Scientist: The site on this DUF2634 domain-containing protein from Thermaceae poses a chemical problem: an exposed phenylalanine sits among charged side chains, mostly acidic. How does a helical minibinder cover a greasy ring while satisfying those charges?

The target sequence is: MTDFGTDITEELTWHRVSGLENLARAIARRYITPRGALWYAPNYGLDLRVYLHEAVTPERLEELRILVEQECEKDPRVLFARAEVNVEPGHRLQVRIVAETDDTPVELVVSVDRLNVEVLNAYPG

The starting binder, our first baseline, is: SEEEIYAMMGALADELVSILAQLPDDASPDEIRKAVEDFFEKYQIREMLSAREFRRFIKILLNRADEHLSQELSLKAKDVIKEIAIN

This is the structural model for those sequences.
Amino acid sequence: MTDFGTDITEELTWHRVSGLENLARAIARRYITPRGALWYAPNYGLDLRVYLHEAVTPERLEELRILVEQECEKDPRVLFARAEVNVEPGHRLQVRIVAETDDTPVELVVSVDRLNVEVLNAYPG
Amino acid sequence: SEEEIYAMMGALADELVSILAQLPDDASPDEIRKAVEDFFEKYQIREMLSAREFRRFIKILLNRADEHLSQELSLKAKDVIKEIAIN
Repeated sequence: MTDFGTDITEELTWHRVSGLENLARAIARRYITPRGALWYAPNYGLDLRVYLHEAVTPERLEELRILVEQECEKDPRVLFARAEVNVEPGHRLQVRIVAETDDTPVELVVSVDRLNVEVLNAYPG
Repeated sequence: SEEEIYAMMGALADELVSILAQLPDDASPDEIRKAVEDFFEKYQIREMLSAREFRRFIKILLNRADEHLSQELSLKAKDVIKEIAIN
């Protein structure tokens, strides 16, 4: 049995998805990088795993939401961003980000737990 | 021309920020939302600008709010503006 991907539409879709995955991956990497960890970019990073036990009140969640938005907006491809931060069972955070760009807006859903930050999905515009 | 559209966006952003600056620092999000939505309706912002131009306008507007509003009012206004722009 042979696999194939001969559809020209699939190839064009792949290039678009790769560009979105590149931006989504770049944004998500910020959320596992402690601020100061990169000597050439000392303001880069907002390690969300640190906030798993601190984001227990609406006020703290709101503060974290703003920090998430500000960190996303540091990517030069992002014009502005809006985020939602939700607490989920098992000491997890789910962060939904909409990043507006010059071309296609990107919606990114990130799951955060003690060990990892994972991209669950990126929305092509 | 592109120069004319960009100059117009700057002028519109300045006017809206001037309106917002008249609000007290403790203005509610609902008061800010009404001012922004009324302004967008008055000038038909969404109909006049393409989707790309609108996103650029929002970026300009957010920057001008940071530059000219008090810290407390700017934080609330930017939050409201982004909510309106994305929804």

Colleague: Every structure and binding outcome here is computed, not measured. The binder's third helix lies against target Phe80 and the loop from Thr101 to Asp103. Its fourth helix also reaches that ring, along with target Arg65, Glu69, Glu73 and Arg82.

Scientist: How does the K82R+A85L mutant compare with the baseline?

Colleague: Its predicted affinity falls far short, with no reliable pose. In the baseline's fourth helix, Lys82 pairs with target Glu69 and Glu73 and hydrogen-bonds to the Ala81 backbone, while both it and binder Ala85 touch target Phe80. Either larger side chain might crowd that spot.

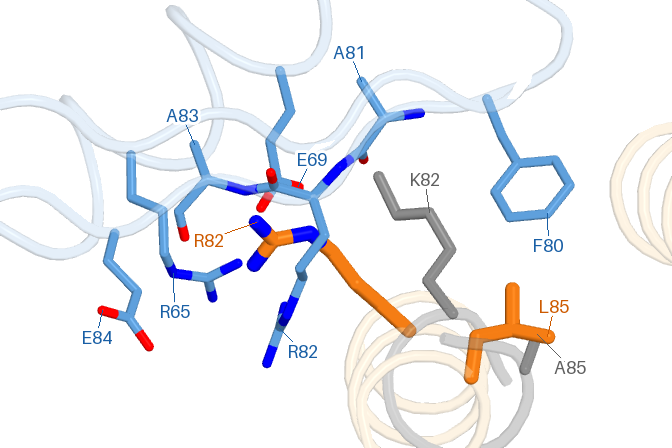
K82R+A85L overlaid on the earlier pose near target Glu69 and Phe80, with old side chains gray, new ones orange and target residues blue. The close-ups each come from a single predicted structure, whose polar contacts are dashed; only those that persist from model to model count as bonds in the text.

Scientist: Up, down or flat after N63D+E83D?

Colleague: Up, by prediction, so this becomes the baseline. Binder Glu83 only grazes target Arg82, whereas the shorter Asp83 forms a salt bridge with it. That plausibly explains the gain, though the swap at binder position 63, which has no steady target contact, could contribute.

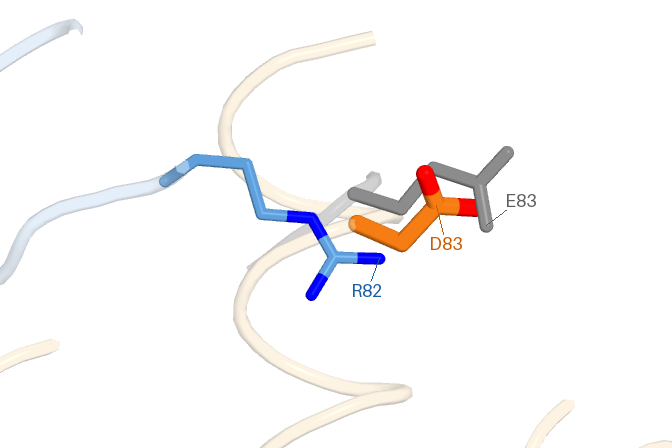
E83D beside target Arg82.

Scientist: Evaluate K59T+L62A.

Colleague: It is predicted to underperform badly, and no dependable pose emerges. On the binder's third helix, Lys59 rests against target Leu79, and Leu62 against target Phe80. Shortening both probably strips cover from this hydrophobic patch.

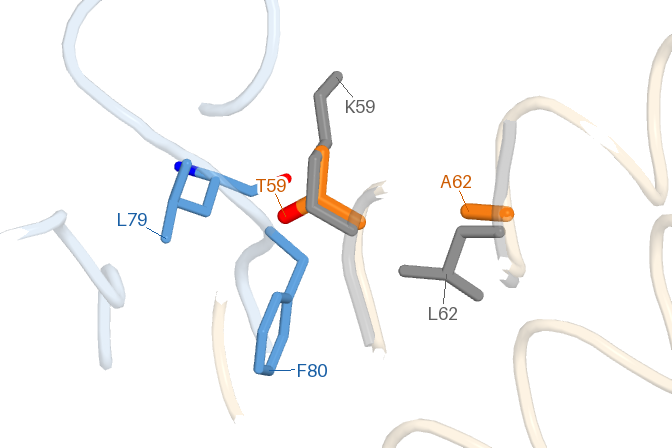
K59T+L62A overlaid on the earlier pose, with target Leu79 and Phe80.

Scientist: How does D79L+D83E+I86M compare?

Colleague: It closely matches the baseline in predicted affinity and isn't kept. Binder position 79 trades salt bridges with target Arg65 and Arg82 for packing on Ile66, and binder Glu83 touches target Arg82 without bridging. Binder Met86 reaches further, adding target Ala81, Val98 and Glu100. The extra packing may offset the lost charge pairs.

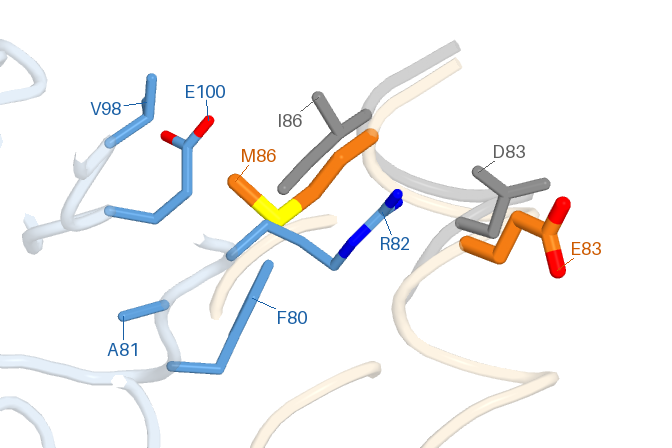
I86M and D83E near target Phe80, Arg82, Val98 and Glu100.

Scientist: Which way does binding go after I58W+D83W?

Colleague: Sharply down in the prediction, with no trustworthy pose. Binder Ile58 normally sits against target Phe80, where tryptophan may be too bulky. The other tryptophan cannot replace binder Asp83's salt bridge to target Arg82, so either swap could be responsible.

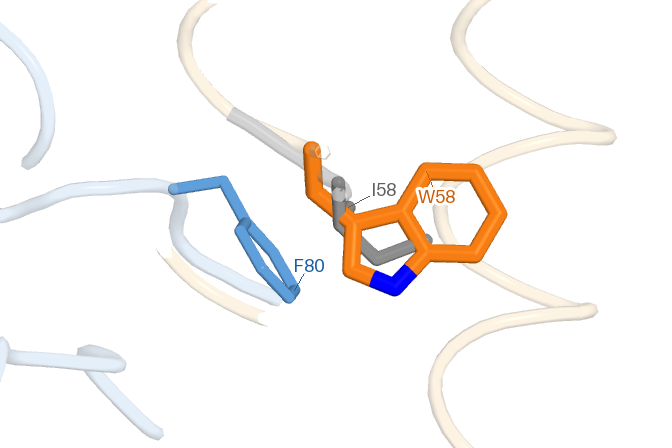
I58W beside target Phe80.

Scientist: Assess E37T+E41N.

Colleague: It is expected to match the baseline, which stays. Both positions lie on the binder's second helix and make no steady target contact before or after, so these acids seem dispensable.

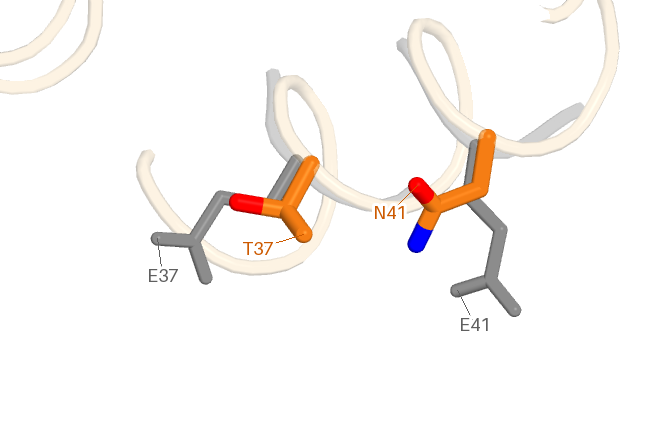
E37T+E41N, with no target residue close enough to draw.

Scientist: How does A51S+I86V compare?

Colleague: It outperforms the baseline in predicted affinity and replaces it. Binder Ile86 touches target Phe80 and Arg82, while the smaller Val86 keeps only the arginine. Binder Lys82 now also leans on that arginine, despite their like charges. The trimmed side chain may let the helix settle differently, but I can't separate that from binder Ser51, which makes no lasting contact.

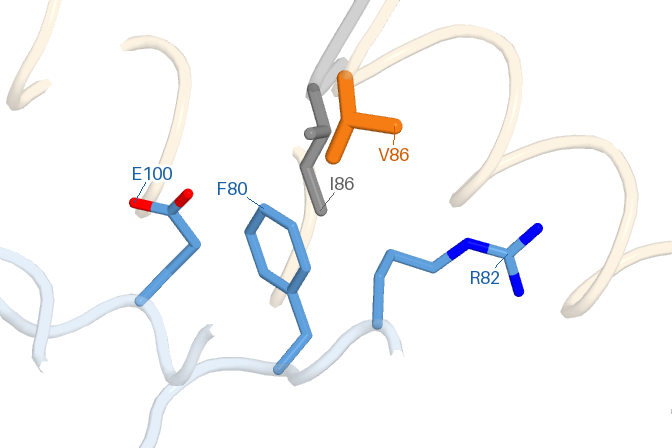
I86V near target Phe80, Arg82 and Glu100.

Scientist: Up, down or flat for L62F+L75F+V86T?

Colleague: Down, as modelled, so we drop it. Binder Phe62 still meets target Phe80, binder Phe75 gains packing on target Ile66, and binder Asp79 adds a backbone hydrogen bond to target Arg82. But the more polar Thr86 only skims the target, binder Ala85 leaves Phe80, and binder Arg55 loses its bond to the target's Asp102 backbone. Those losses seem to outweigh the gains.

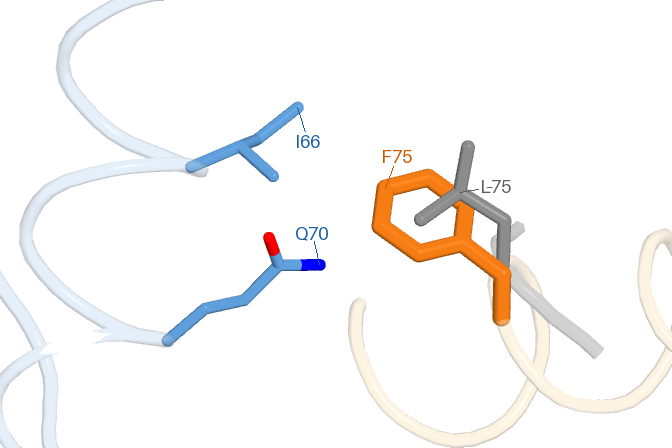
L75F near target Ile66 and Gln70.

Scientist: Evaluate R55K+L62W+K82N.

Colleague: It is predicted to do far worse, without a convincing pose. Binder Arg55 hydrogen-bonds to the backbone of target Thr101, Asp102 and Asp103, which lysine's single amine would struggle to reproduce. At binder position 82, asparagine lacks the charge for target Glu69 and Glu73, and binder Trp62 may crowd target Phe80. Any of these could be costly.

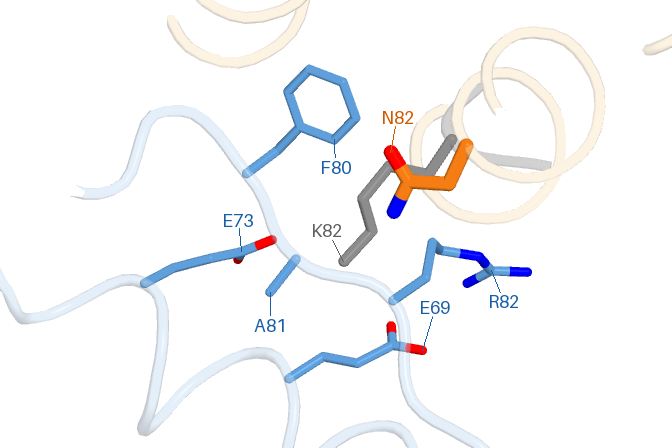
K82N overlaid on the earlier pose, near target Glu69, Glu73 and Phe80.

Scientist: How does E37T compare on its own?

Colleague: Predicted affinity is about the same, and the baseline stands. Neither side chain at this binder position engages the target, consistent with the earlier paired swap.

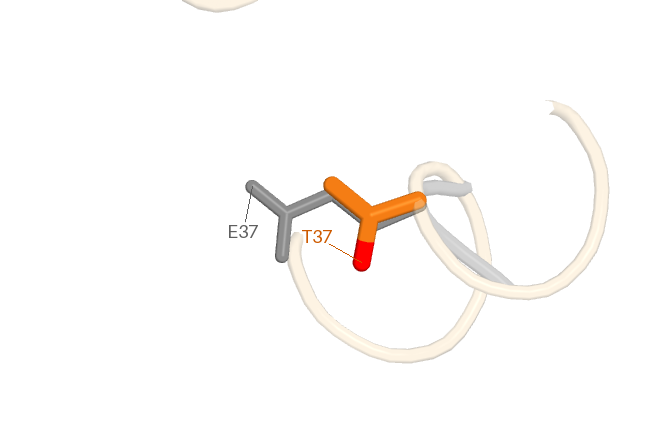
E37T, with no target residue within drawing range.

Scientist: Up, down or flat after Q71P?

Colleague: Predicted binding goes up, and we carry it forward. Binder position 71 has no steady target contact either way, but binder Asp79 gains a backbone hydrogen bond to target Arg82. Proline may stiffen the beginning of the fourth helix and help position it. That bond also appears in the L62F+L75F+V86T mutant, so it guarantees nothing by itself.

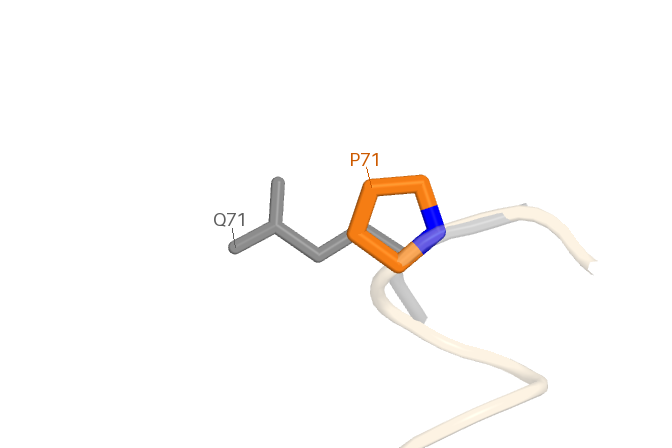
Q71P, with no target residue near enough to show.

Scientist: Assess R56Y+K59I.

Colleague: It is expected to underperform severely, and its pose is uncertain. Tyrosine removes binder Arg56's salt bridge to target Asp102. Branched isoleucine may also fit target Leu79 less well than the flexible chain of binder Lys59.

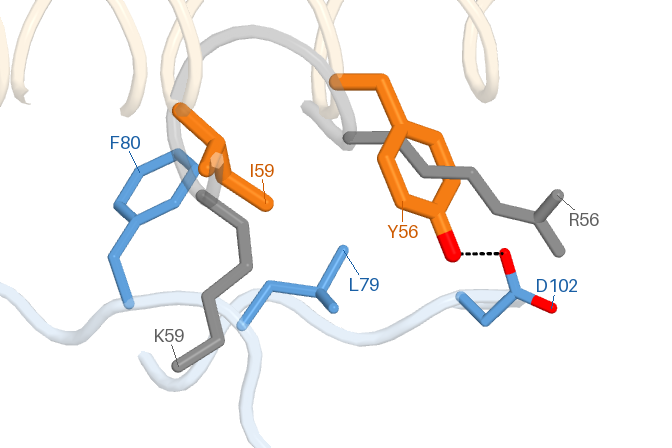
R56Y+K59I near target Leu79, Phe80 and Asp102.

Scientist: How does K82R+D83E compare?

Colleague: Its predicted affinity falls far below the baseline's. The binder's new arginine still pairs with target Glu69 and Glu73, but loses lysine's contacts with Phe80 and the Ala81 backbone. Binder Glu83 gives up the salt bridge to target Arg82, and binder Leu62 slips off Phe80. Since D83E is tolerated in an earlier combination and both K82R mutants fare badly, I suspect the arginine, though neither isolates it.

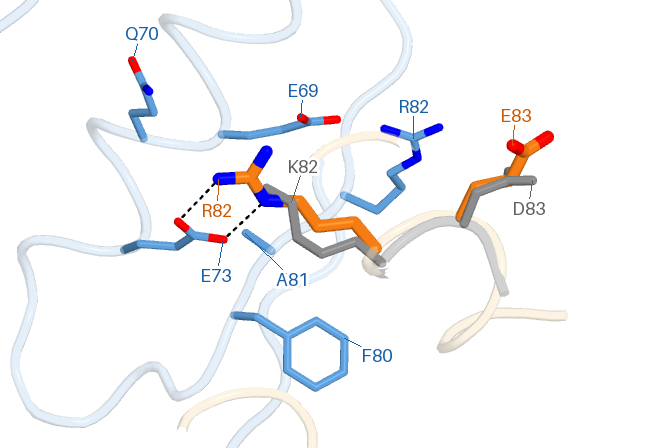
K82R+D83E near target Glu69, Glu73, Phe80 and Arg82.

Scientist: Which direction for R55V+L62A+D79P?

Colleague: Steeply down, by prediction, with no credible pose. Valine cannot make binder Arg55's hydrogen bonds to the target loop, and alanine offers target Phe80 less surface than binder Leu62. Proline removes binder Asp79's charge pairs with target Arg65 and Arg82 and may kink the fourth helix.

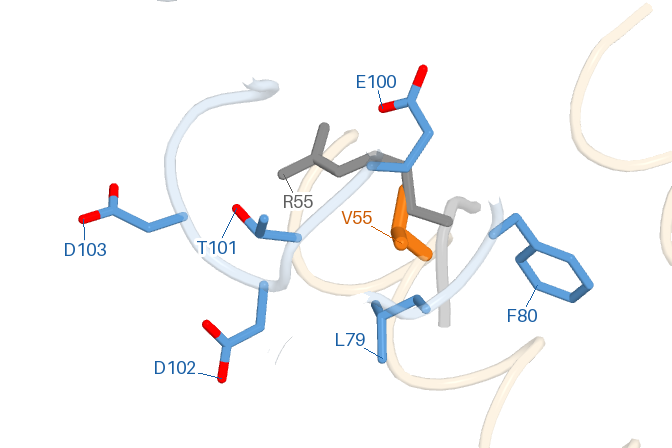
R55V near target Phe80 and the stretch from Glu100 to Asp103.

Scientist: Evaluate R52N+I58Y.

Colleague: It is predicted to do much worse, and its placement is unreliable. Binder Arg52 bonds to the backbone of target Asp102 and pairs with Asp103, whereas asparagine is shorter and neutral. Binder Tyr58 may also be too large beside target Phe80.

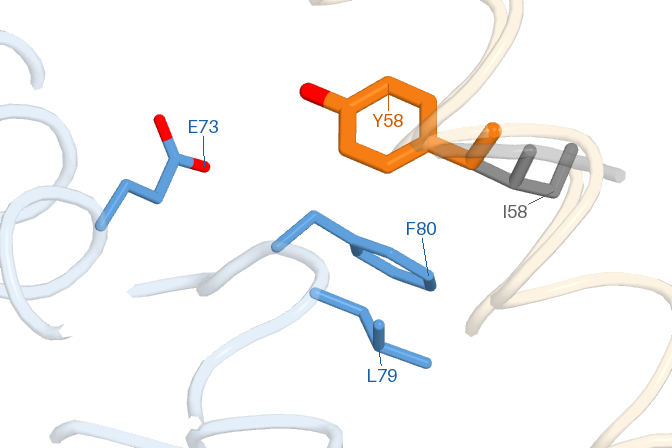
I58Y overlaid on the earlier pose, near target Glu73, Leu79 and Phe80.

Scientist: How does R52I+R56N+D79N compare?

Colleague: It falls well short in predicted affinity. Binder Ile52 and Asn56 merely brush target Asp102, and binder Arg55 loses its bond to that residue's backbone. Binder Asn79 has a hydrogen bond to target Arg65 in place of its salt bridges. An earlier mutant does without that acid, so I suspect the loosened hold on the acidic loop matters more.

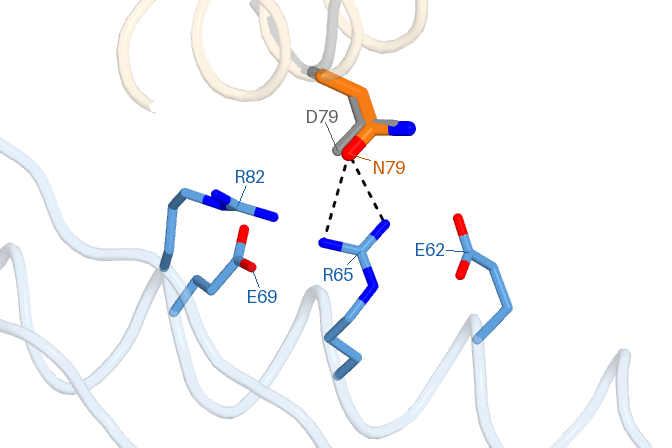
D79N among target Glu62, Arg65, Glu69 and Arg82.

Scientist: Up, down or flat with I58R+L62F?

Colleague: Far down in the prediction, with no secure pose. Binder Ile58 and Leu62 both cover target Phe80. Putting a charge and a rigid ring in their place probably spoils that fit.

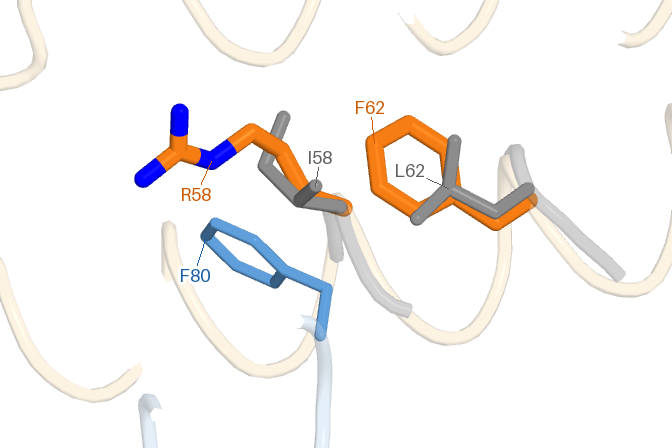
I58R+L62F beside target Phe80.

Scientist: Assess R52Q+L62F+D83E.

Colleague: It is expected to underperform by a wide margin. Binder Gln52 hardly reaches target Asp102 and loses the pairing with Asp103. Binder Phe62 stays on target Phe80 and binder Leu75 gains target Ile66, but binder Asp79 and Glu83 both let go of target Arg82. Polar contacts weaken on both helices, which probably explains the drop.

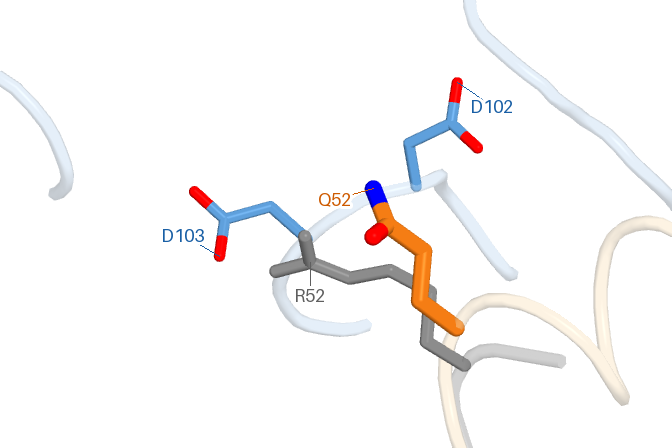
R52Q near target Asp102 and Asp103.

Scientist: How does S18G+E53N+E72K compare?

Colleague: It beats the baseline in predicted affinity and is kept. None of these binder positions, on the first, third and fourth helices, contacts the target steadily, though binder Arg52 now packs against target Asp102. Losing two acids and adding a lysine may suit this acidic site, but the contacts don't establish a cause.

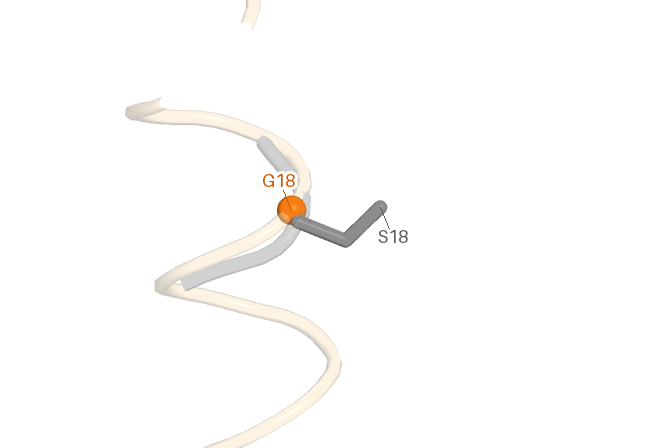
S18G, with no target residue close enough to appear.

Scientist: Which design is best overall?

Colleague: That last mutant, carrying S18G+A51S+E53N+N63D+Q71P+E72K+E83D+I86V. It is predicted to bind far better than the starting design, with a confidently modelled interface.

Its sequence is: SEEEIYAMMGALADELVGILAQLPDDASPDEIRKAVEDFFEKYQIREMLSSRNFRRFIKILLDRADEHLSPKLSLKAKDVIKDIAVN

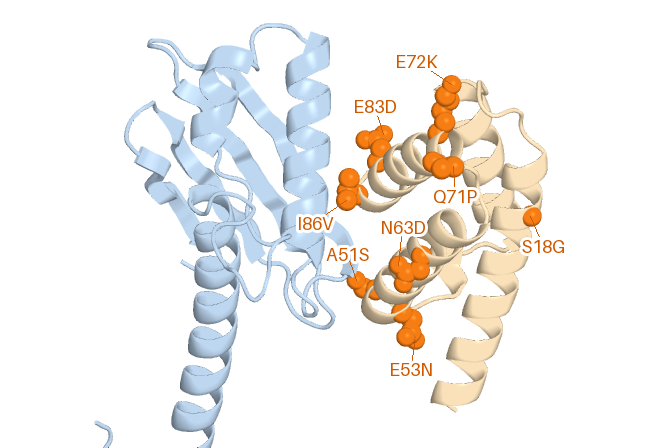
The final complex, with the target pale blue, the binder pale orange and side chains that differ from the start as orange spheres.

Scientist: So what does this target want from a binder?

Colleague: The predictions favor modest hydrophobic side chains around target Phe80, namely binder Ile58, Leu62 and Ala85, with the chain of binder Lys59 against target Leu79. They favor arginines at binder positions 52, 55 and 56 for the acidic loop and its backbone. Binder position 82 suits lysine, which reaches target Glu69, Glu73 and the Ala81 backbone while touching the ring.

Target Arg82 is well served by binder Asp79, Asp83 and Val86, although a more hydrophobic arrangement there does comparably on an earlier baseline. Away from the interface, binder Pro71 is favored, and less negative charge may help.

Most swaps come in groups, so individual blame is uncertain. Still, the predictions argue against aromatic or charged replacements at binder positions 58 and 62, shrinking Leu62, replacing the loop-binding arginines, or exchanging binder Lys82, even for another positive side chain.